# Editing a minibinder against a DNA methyltransferase

The target was a site-specific DNA-methyltransferase (adenine-specific), or possibly one domain of it.

Target sequence: MGAGSVFLNTDFSRYILADINNDLISLYNIVKLRTEEYVAEARKLFTPENNHPDVYYQFRTEFNQSQDPFRRALLFLYLNRHGYNGLCRYNLRGEFNVPFWSL

Its site was largely helical, with nonpolar and aromatic side chains among charged ones. The binder was a 94-residue helical miniprotein.

Starting design: MSDLEEMIEILKELGFGKSTEELKEIFKKLFKNKRFRKLLKYFKKSRKGDYEKAFKLYEEIKSEFSKKELKPFVVLIIMIDIIFRGSDFFDFFQ

The two are predicted to dock like this:
């Protein structure tokens, strides 16, 4: 992800997508199936007030605990935009663990 | 494989039921749209984002698309934002 050229210049994009992130596949399917609902709910997340470390870590915790694919898809986009260097990284327990990008 | 070809392959694997040529026409329509290019600038320029402006532009753009076109369109925006963030997508249609 951070080195986008790896994904862009390979003959194995389907396998790279599947190998890299089940959360990304789930996000694409949610957006495909519930397009307008996803956009409307995403708009509620991307506010200036939510660009804050306290909110980020609350949302990261919620993401790691939630079993609702739609909510996880919303939070995944948020975490990808506000997480350090745009990283998509998990610990050994499968928990998203990227810190807030304070810049 | 070019970034455009990879994006098209991903969209086809997601099952939108569109041919390569149909997806290329949607992409051409998008990348020629001044508001779409401006929307992408709001995402690419700011890690802190001007998201209100981006969402407003999306609402203005979506009236130009059928519901069938909007689904791959929104997936495309997300692909650009997450995976293809460092690519220069405007070069695809030079």
């Amino acid at each position: 992800m951070g080195a986008g050229s790896v994904f862009l210049n390979t003959d194995f994009s389907r396998y790279i997508l599947a190998d890299i992130n089940n959360d990304l596949i789930s996000l694409y399917n949610i957006v495909k199936l519930r397009t307008e609902e996803y956009v409307a709910e995403a708009r509620k997340l991307f506010t200036p007030e939510n660009n804050h470390p306290d909110v980020y870590y609350q949302f990261r915790t919620e993401f790691n605990q939630s079993q609702d694919p739609f909510r996880r898809a919303l939070l995944f986009l948020y975490l990808n935009r506000h997480g350090y260097n745009g990283l998509c990284r998990y610990n050994l327990r499968g928990e998203f663990n990227v810190p807030f990008w304070s810049l | 494989m070019s970034d455009l070809e990879e994006m098209i392959e991903i969209l086809k694997e997601l099952g939108f039921g569109k041919s390569t040529e149909e997806l290329k026409e949607i992409f051409k329509k998008l990348f020629k749209n001044k508001r779409f290019r401006k929307l992408l600038k709001y995402f690419k320029k700011s890690r802190k984002g001007d998201y209100e402006k981006a969402f407003k532009l999306y609402e203005e753009i979506k009236s130009e698309f059928s519901k069938k076109e909007l689904k791959p369109f929104v997936v495309l925006i997300i692909m650009i934002d997450i995976i293809f963030r460092g690519s220069d997508f405007f070069d695809f249609f030079q």

All structures and binding outcomes here were computed rather than measured.

## 1. Ile78 to Asp, Ser87 to Gly

Binder Ile78, in helix 5, rested against target Leu27, Tyr28 and Val31; loop residue Ser87 had no steady partner. Predicted affinity declined sharply from the incumbent, the best design so far. No reliable pose emerged. Burying a charge was probably costly, though neither edit was tested alone.

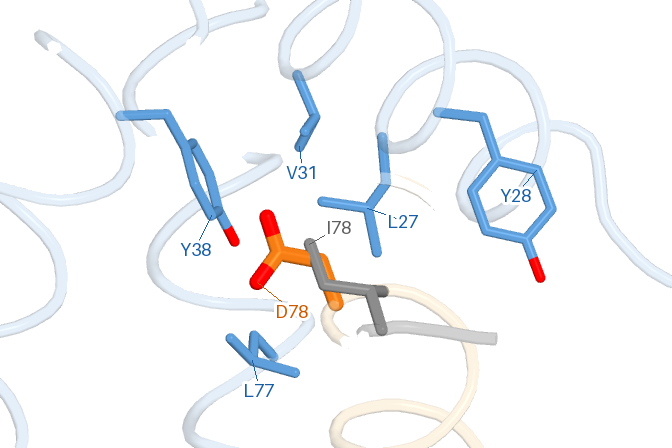
Ile78 to Asp near target Leu27, Tyr28 and Val31, with the old side chain gray, the new orange and target residues blue. Dashes in these pictures mark polar contacts in a single prediction; the text follows the consensus of the predictions, so the two can differ.

## 2. Glu6 to Gln, Arg85 to Ile

Binder Glu6, in helix 1, touched target Ser13, while loop residue Arg85 lay near the like-charged target Arg81. The variant was predicted to underperform the incumbent badly and could not be placed confidently. Any relief of repulsion was apparently outweighed.

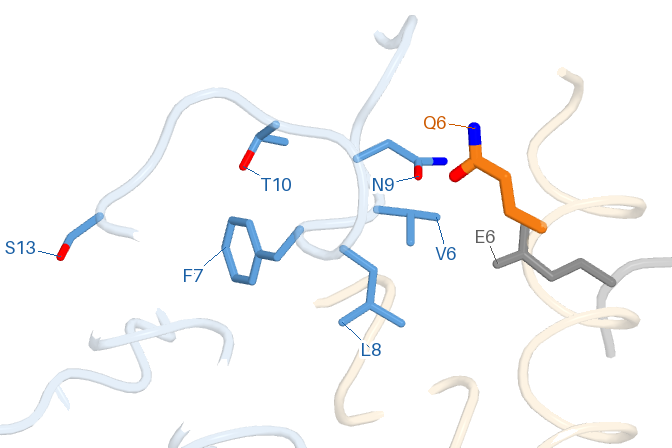
Glu6 to Gln near target Thr10 and Ser13.

## 3. Glu9 to Lys

Binder Glu9, in helix 1, made no lasting target contact. Reversing its charge produced tighter predicted binding, and this became the incumbent. Lys9 also lacked a partner, but the pose shifted: binder Leu14 switched its backbone hydrogen bond from target Lys32 to Tyr28, and binder Tyr51 and Glu52 reached target Leu77 and Pro48, respectively. The benefit seemed indirect.

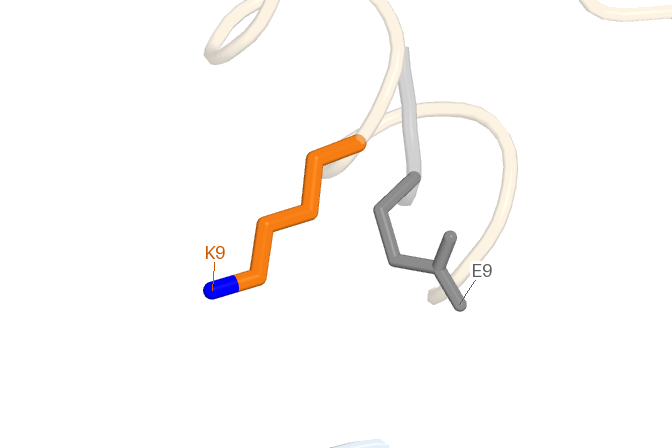
Glu9 to Lys, with no target residue close enough to draw.

## 4. Tyr42 to Ala, Arg85 to Met

Binder Tyr42, in helix 3, had no steady target contact; Arg85 now hydrogen-bonded to target Asn80 and the Gly86 backbone. Under these edits, expected affinity fell steeply, leaving no dependable pose. Methionine could not reproduce arginine's bonds, though losing Tyr42 may also have disturbed the fold.

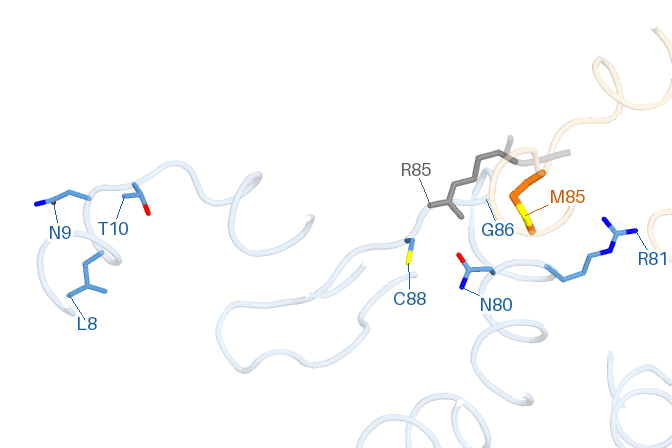
Arg85 to Met near target Asn80, Arg81 and Gly86.

## 5. Glu52 to Lys

Binder Glu52, in helix 4, touched target Pro48. Modelled affinity showed a large decline. Lys52 found no partner, and the shifted binder lost contacts with target Phe7, Arg43 and Leu77. Repulsion from Arg43, the glutamate's salt-bridge partner in the starting design, was a plausible cause.

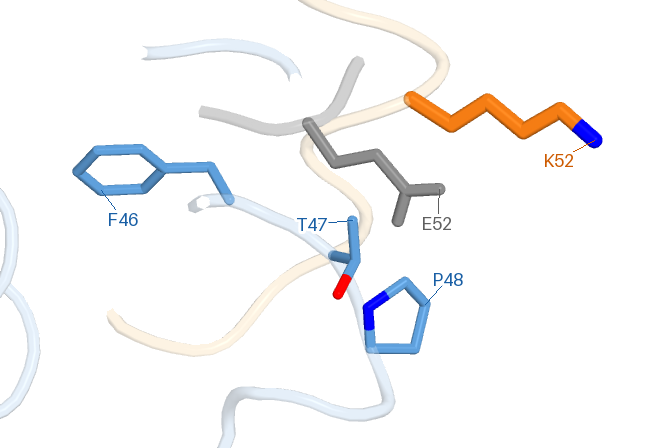
Glu52 to Lys near target Phe46, Thr47 and Pro48.

## 6. Glu59 to Arg

Binder Glu59, also in helix 4, lay against target Arg43. In prediction, the variant fell far behind the incumbent. Its placement was uncertain, perhaps because the edit brought positive charges together.

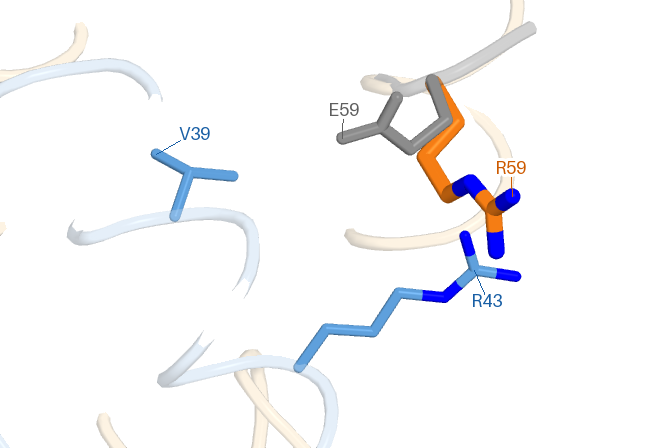
Glu59 to Arg near target Val39 and Arg43.

## 7. Phe55 to His, Lys71 to Arg

Binder Phe55, in helix 4, nestled among target Val39, Ala42, Arg43 and Phe46. Binder Lys71, in helix 5, hydrogen-bonded to the target's Lys32 backbone. The pair produced much looser predicted binding, without a trustworthy pose. Polar histidine may have suited that greasy patch poorly, but its effect was not isolated.

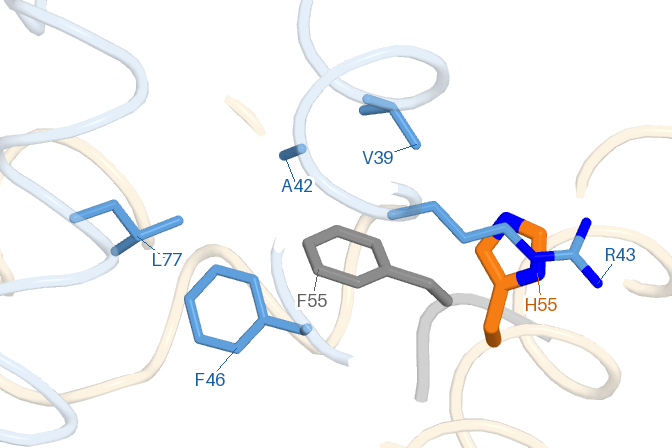
Phe55 to His near target Val39, Ala42, Arg43 and Phe46.

## 8. Phe55 to Tyr, Ile83 to Lys

Binder Phe55 occupied that same patch, while Ile83, in helix 5, touched target Phe7. Computed affinity dropped heavily, and no convincing complex emerged. Each edit added polarity at a nonpolar contact, so either could have contributed.

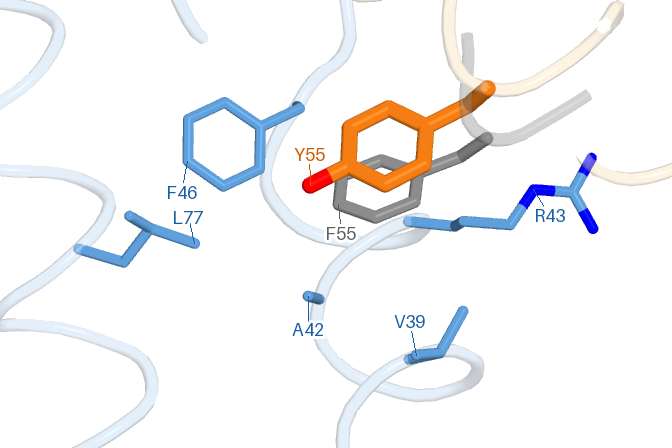
Phe55 to Tyr near target Val39, Ala42 and Phe46.

## 9. Glu13 to Val

Binder Glu13, in helix 1, had no persistent target contact. Predicted affinity showed no real departure from the incumbent, which was retained. Val13 touched target Phe12, and the pose shifted. Binder Ile83 traded target Phe7 for Ile16, while binder Arg85 met target Arg81 but lost its Gly86 bond. Gains and losses may have cancelled.

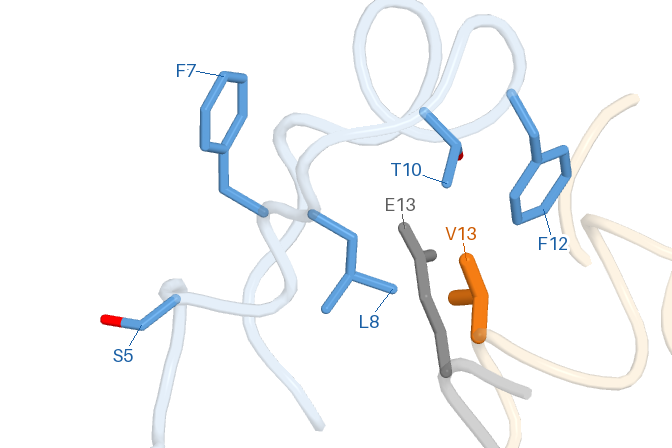
Glu13 to Val near target Phe7 and Phe12.

## 10. Met79 to Val

Binder Met79, in helix 5, leaned on target Leu27 and Tyr28. The variant was predicted to trail the incumbent by a wide margin. Val79 kept Tyr28 but lost Leu27, although binder Ile83 gained target Leu24. Valine's shorter reach and weaker preference for helices were likely reasons.

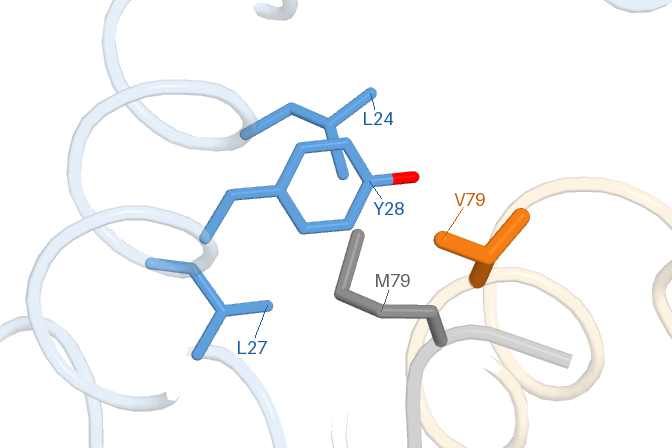
Met79 to Val near target Leu24, Leu27 and Tyr28.

## 11. Leu14 to Met, Phe43 to Tyr

Binder Leu14, in helix 1, met target Tyr28 through packing and a backbone hydrogen bond. Binder Phe43, in helix 3, grazed target Arg81. The edits produced looser modelled binding. Those contacts persisted, and binder Ile78 gained target Leu77, so the contacts did not explain the decline.

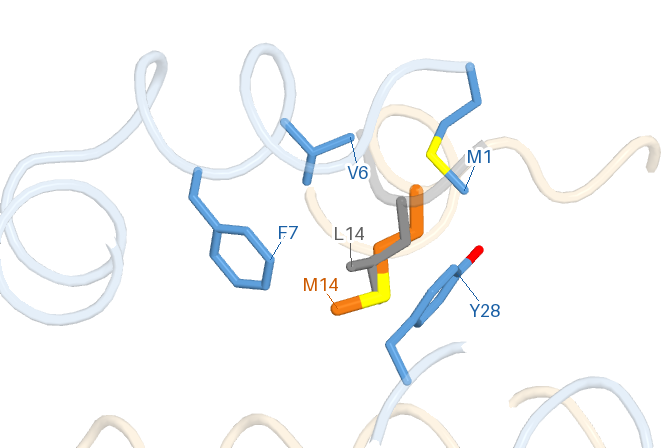
Leu14 to Met near target Phe7 and Tyr28.

## 12. Phe55 to Tyr

Binder Phe55, seated against target Val39, Ala42, Arg43 and Phe46, was now edited alone. Expected affinity plunged, with no credible pose. The added hydroxyl was enough, probably because the patch offered it neither room nor a hydrogen-bond partner.

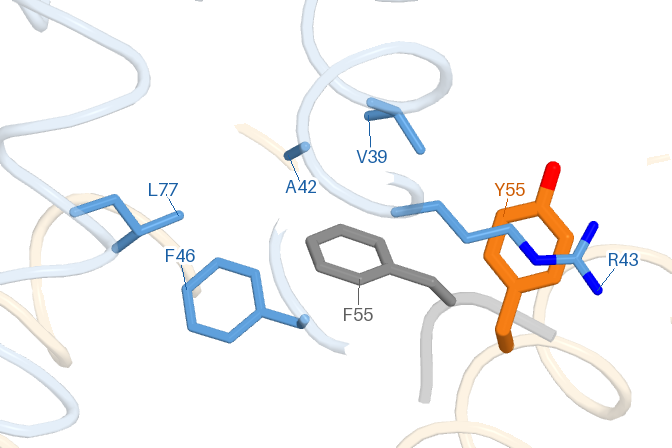
Phe55 to Tyr near target Ala42, Phe46 and Leu77.

## 13. Phe55 to Tyr, Tyr58 to Leu

Binder Phe55 covered its usual patch; a helical turn away, Tyr58 touched target Val39 and hydrogen-bonded to target Glu36. Predicted affinity declined greatly, and the pose was unresolved. Tyr55 alone had done likewise, so Leu58 offered no rescue, but its own effect remained unknown.

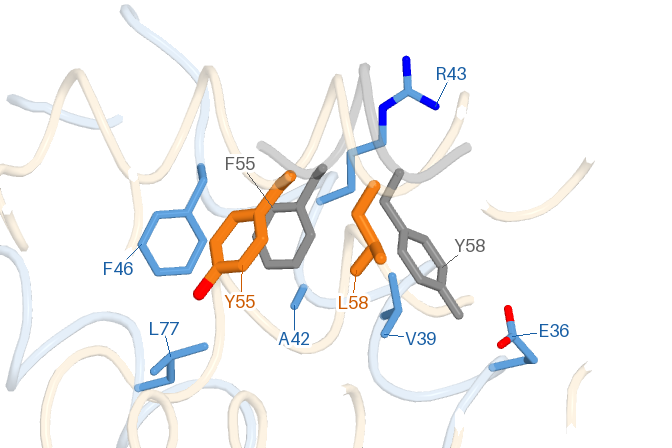
Phe55 to Tyr and Tyr58 to Leu near target Glu36, Val39 and Phe46.

## 14. Phe16 to Arg

Binder Phe16, in the loop after helix 1, brushed target Tyr28. The modelled variant greatly underperformed the incumbent and lacked a reliable placement. So light a contact hardly explained this, though nearby target Lys32 might have repelled arginine.

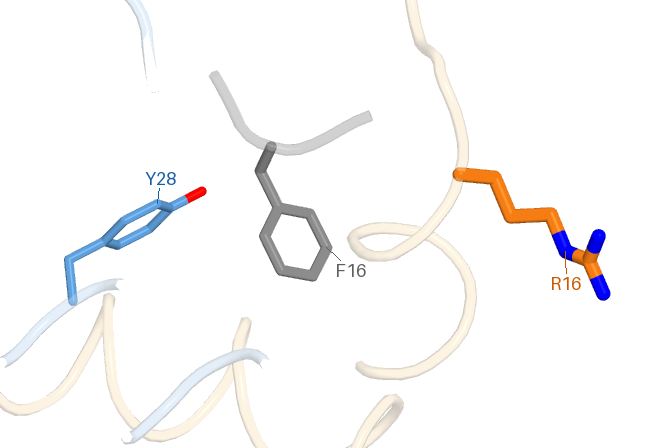
Phe16 to Arg near target Tyr28.

## 15. Phe16 to Tyr, Gly17 to Ala

Binder Phe16 skimmed target Tyr28, while its loop neighbor Gly17 had no steady partner. Together the edits produced tighter predicted binding and were carried forward. In a shifted pose, Tyr16 packed against target Tyr28 and Lys32 and hydrogen-bonded to their backbones. Binder Met7 and Leu11 also reached Tyr28. The hydroxyl may have anchored the loop while alanine stiffened it, but their contributions were not separated.

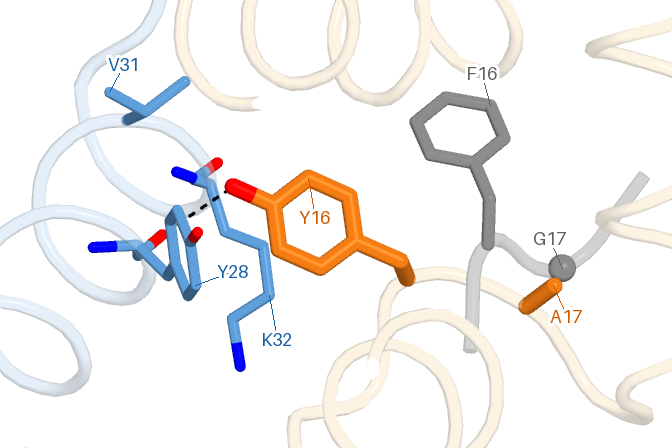
Phe16 to Tyr and Gly17 to Ala near target Tyr28, Val31 and Lys32.

## 16. Glu59 to Tyr, Ile83 to Gln

Binder Glu59 now only grazed target Arg43, and binder Ile83 touched target Leu24. Computed affinity went up, giving a new incumbent. Tyr59 lay against target Val39 and Arg43; Gln83 kept Leu24 and hydrogen-bonded to target Tyr28. As the pose moved, binder Met7, Leu11 and Tyr16 stopped packing against Tyr28. Either the aromatic surface or the amide's bond, or both, could have helped.

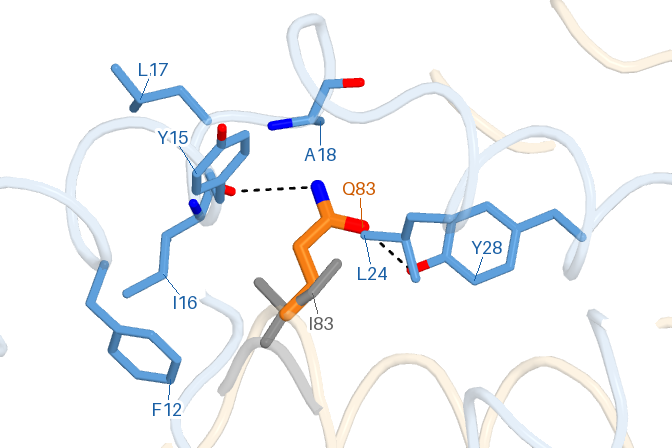
Ile83 to Gln near target Leu24 and Tyr28.

## 17. Val74 to Ala, Asp81 to Ser

In helix 5, binder Val74 contacted target Val31, Thr35 and Val39, and binder Asp81 formed a salt bridge with target Arg81. Predicted affinity held roughly steady, so the incumbent stayed. Ala74 scarcely reached those partners, while Ser81 met Arg81 through packing and a backbone hydrogen bond. New contacts, including binder Ile78 with target Val31, may have compensated.

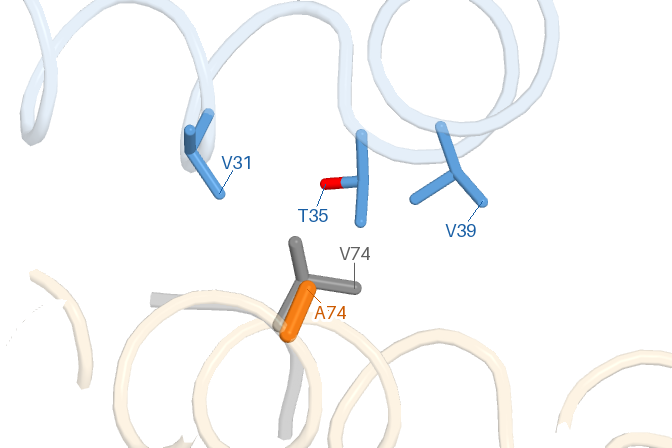
Val74 to Ala near target Val31, Thr35 and Val39.

## The resulting design and the target's preferences

The best design carried Glu9 to Lys, Phe16 to Tyr, Gly17 to Ala, Glu59 to Tyr and Ile83 to Gln. It was predicted to bind far better than the start, with a confidently modelled interface.

Final design: MSDLEEMIKILKELGYAKSTEELKEIFKKLFKNKRFRKLLKYFKKSRKGDYEKAFKLYYEIKSEFSKKELKPFVVLIIMIDIQFRGSDFFDFFQ

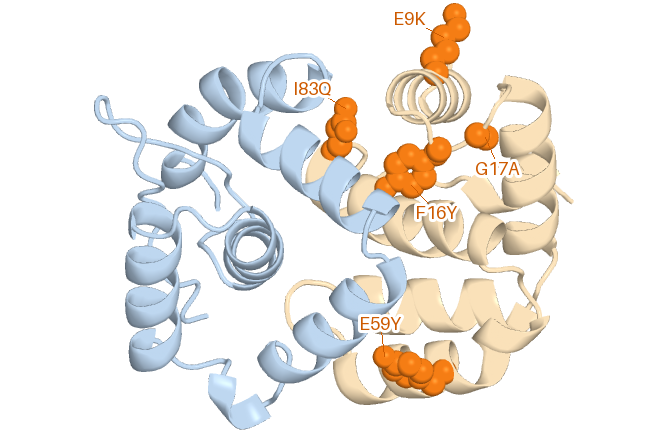
The final complex, with the target pale blue, the binder pale orange and side chains differing from the start as orange spheres.

The predictions favored a nonpolar center on binder helices 4 and 5: Phe55 against target Val39, Ala42 and Phe46, a long Met79 against target Tyr28, and probably a hydrophobic residue at 78. Around it, they favored hydrogen-bonding side chains at binder positions 16, 83 and probably 85, and an aromatic at 59, although that evidence came from paired edits. Lys9 helped without steady contact, and smaller residues at 74 and 81 were tolerated together.

They disfavored positive charge at binder positions 16, 52 and 59, valine at 79, probably a charge at 78, and even an added hydroxyl at 55.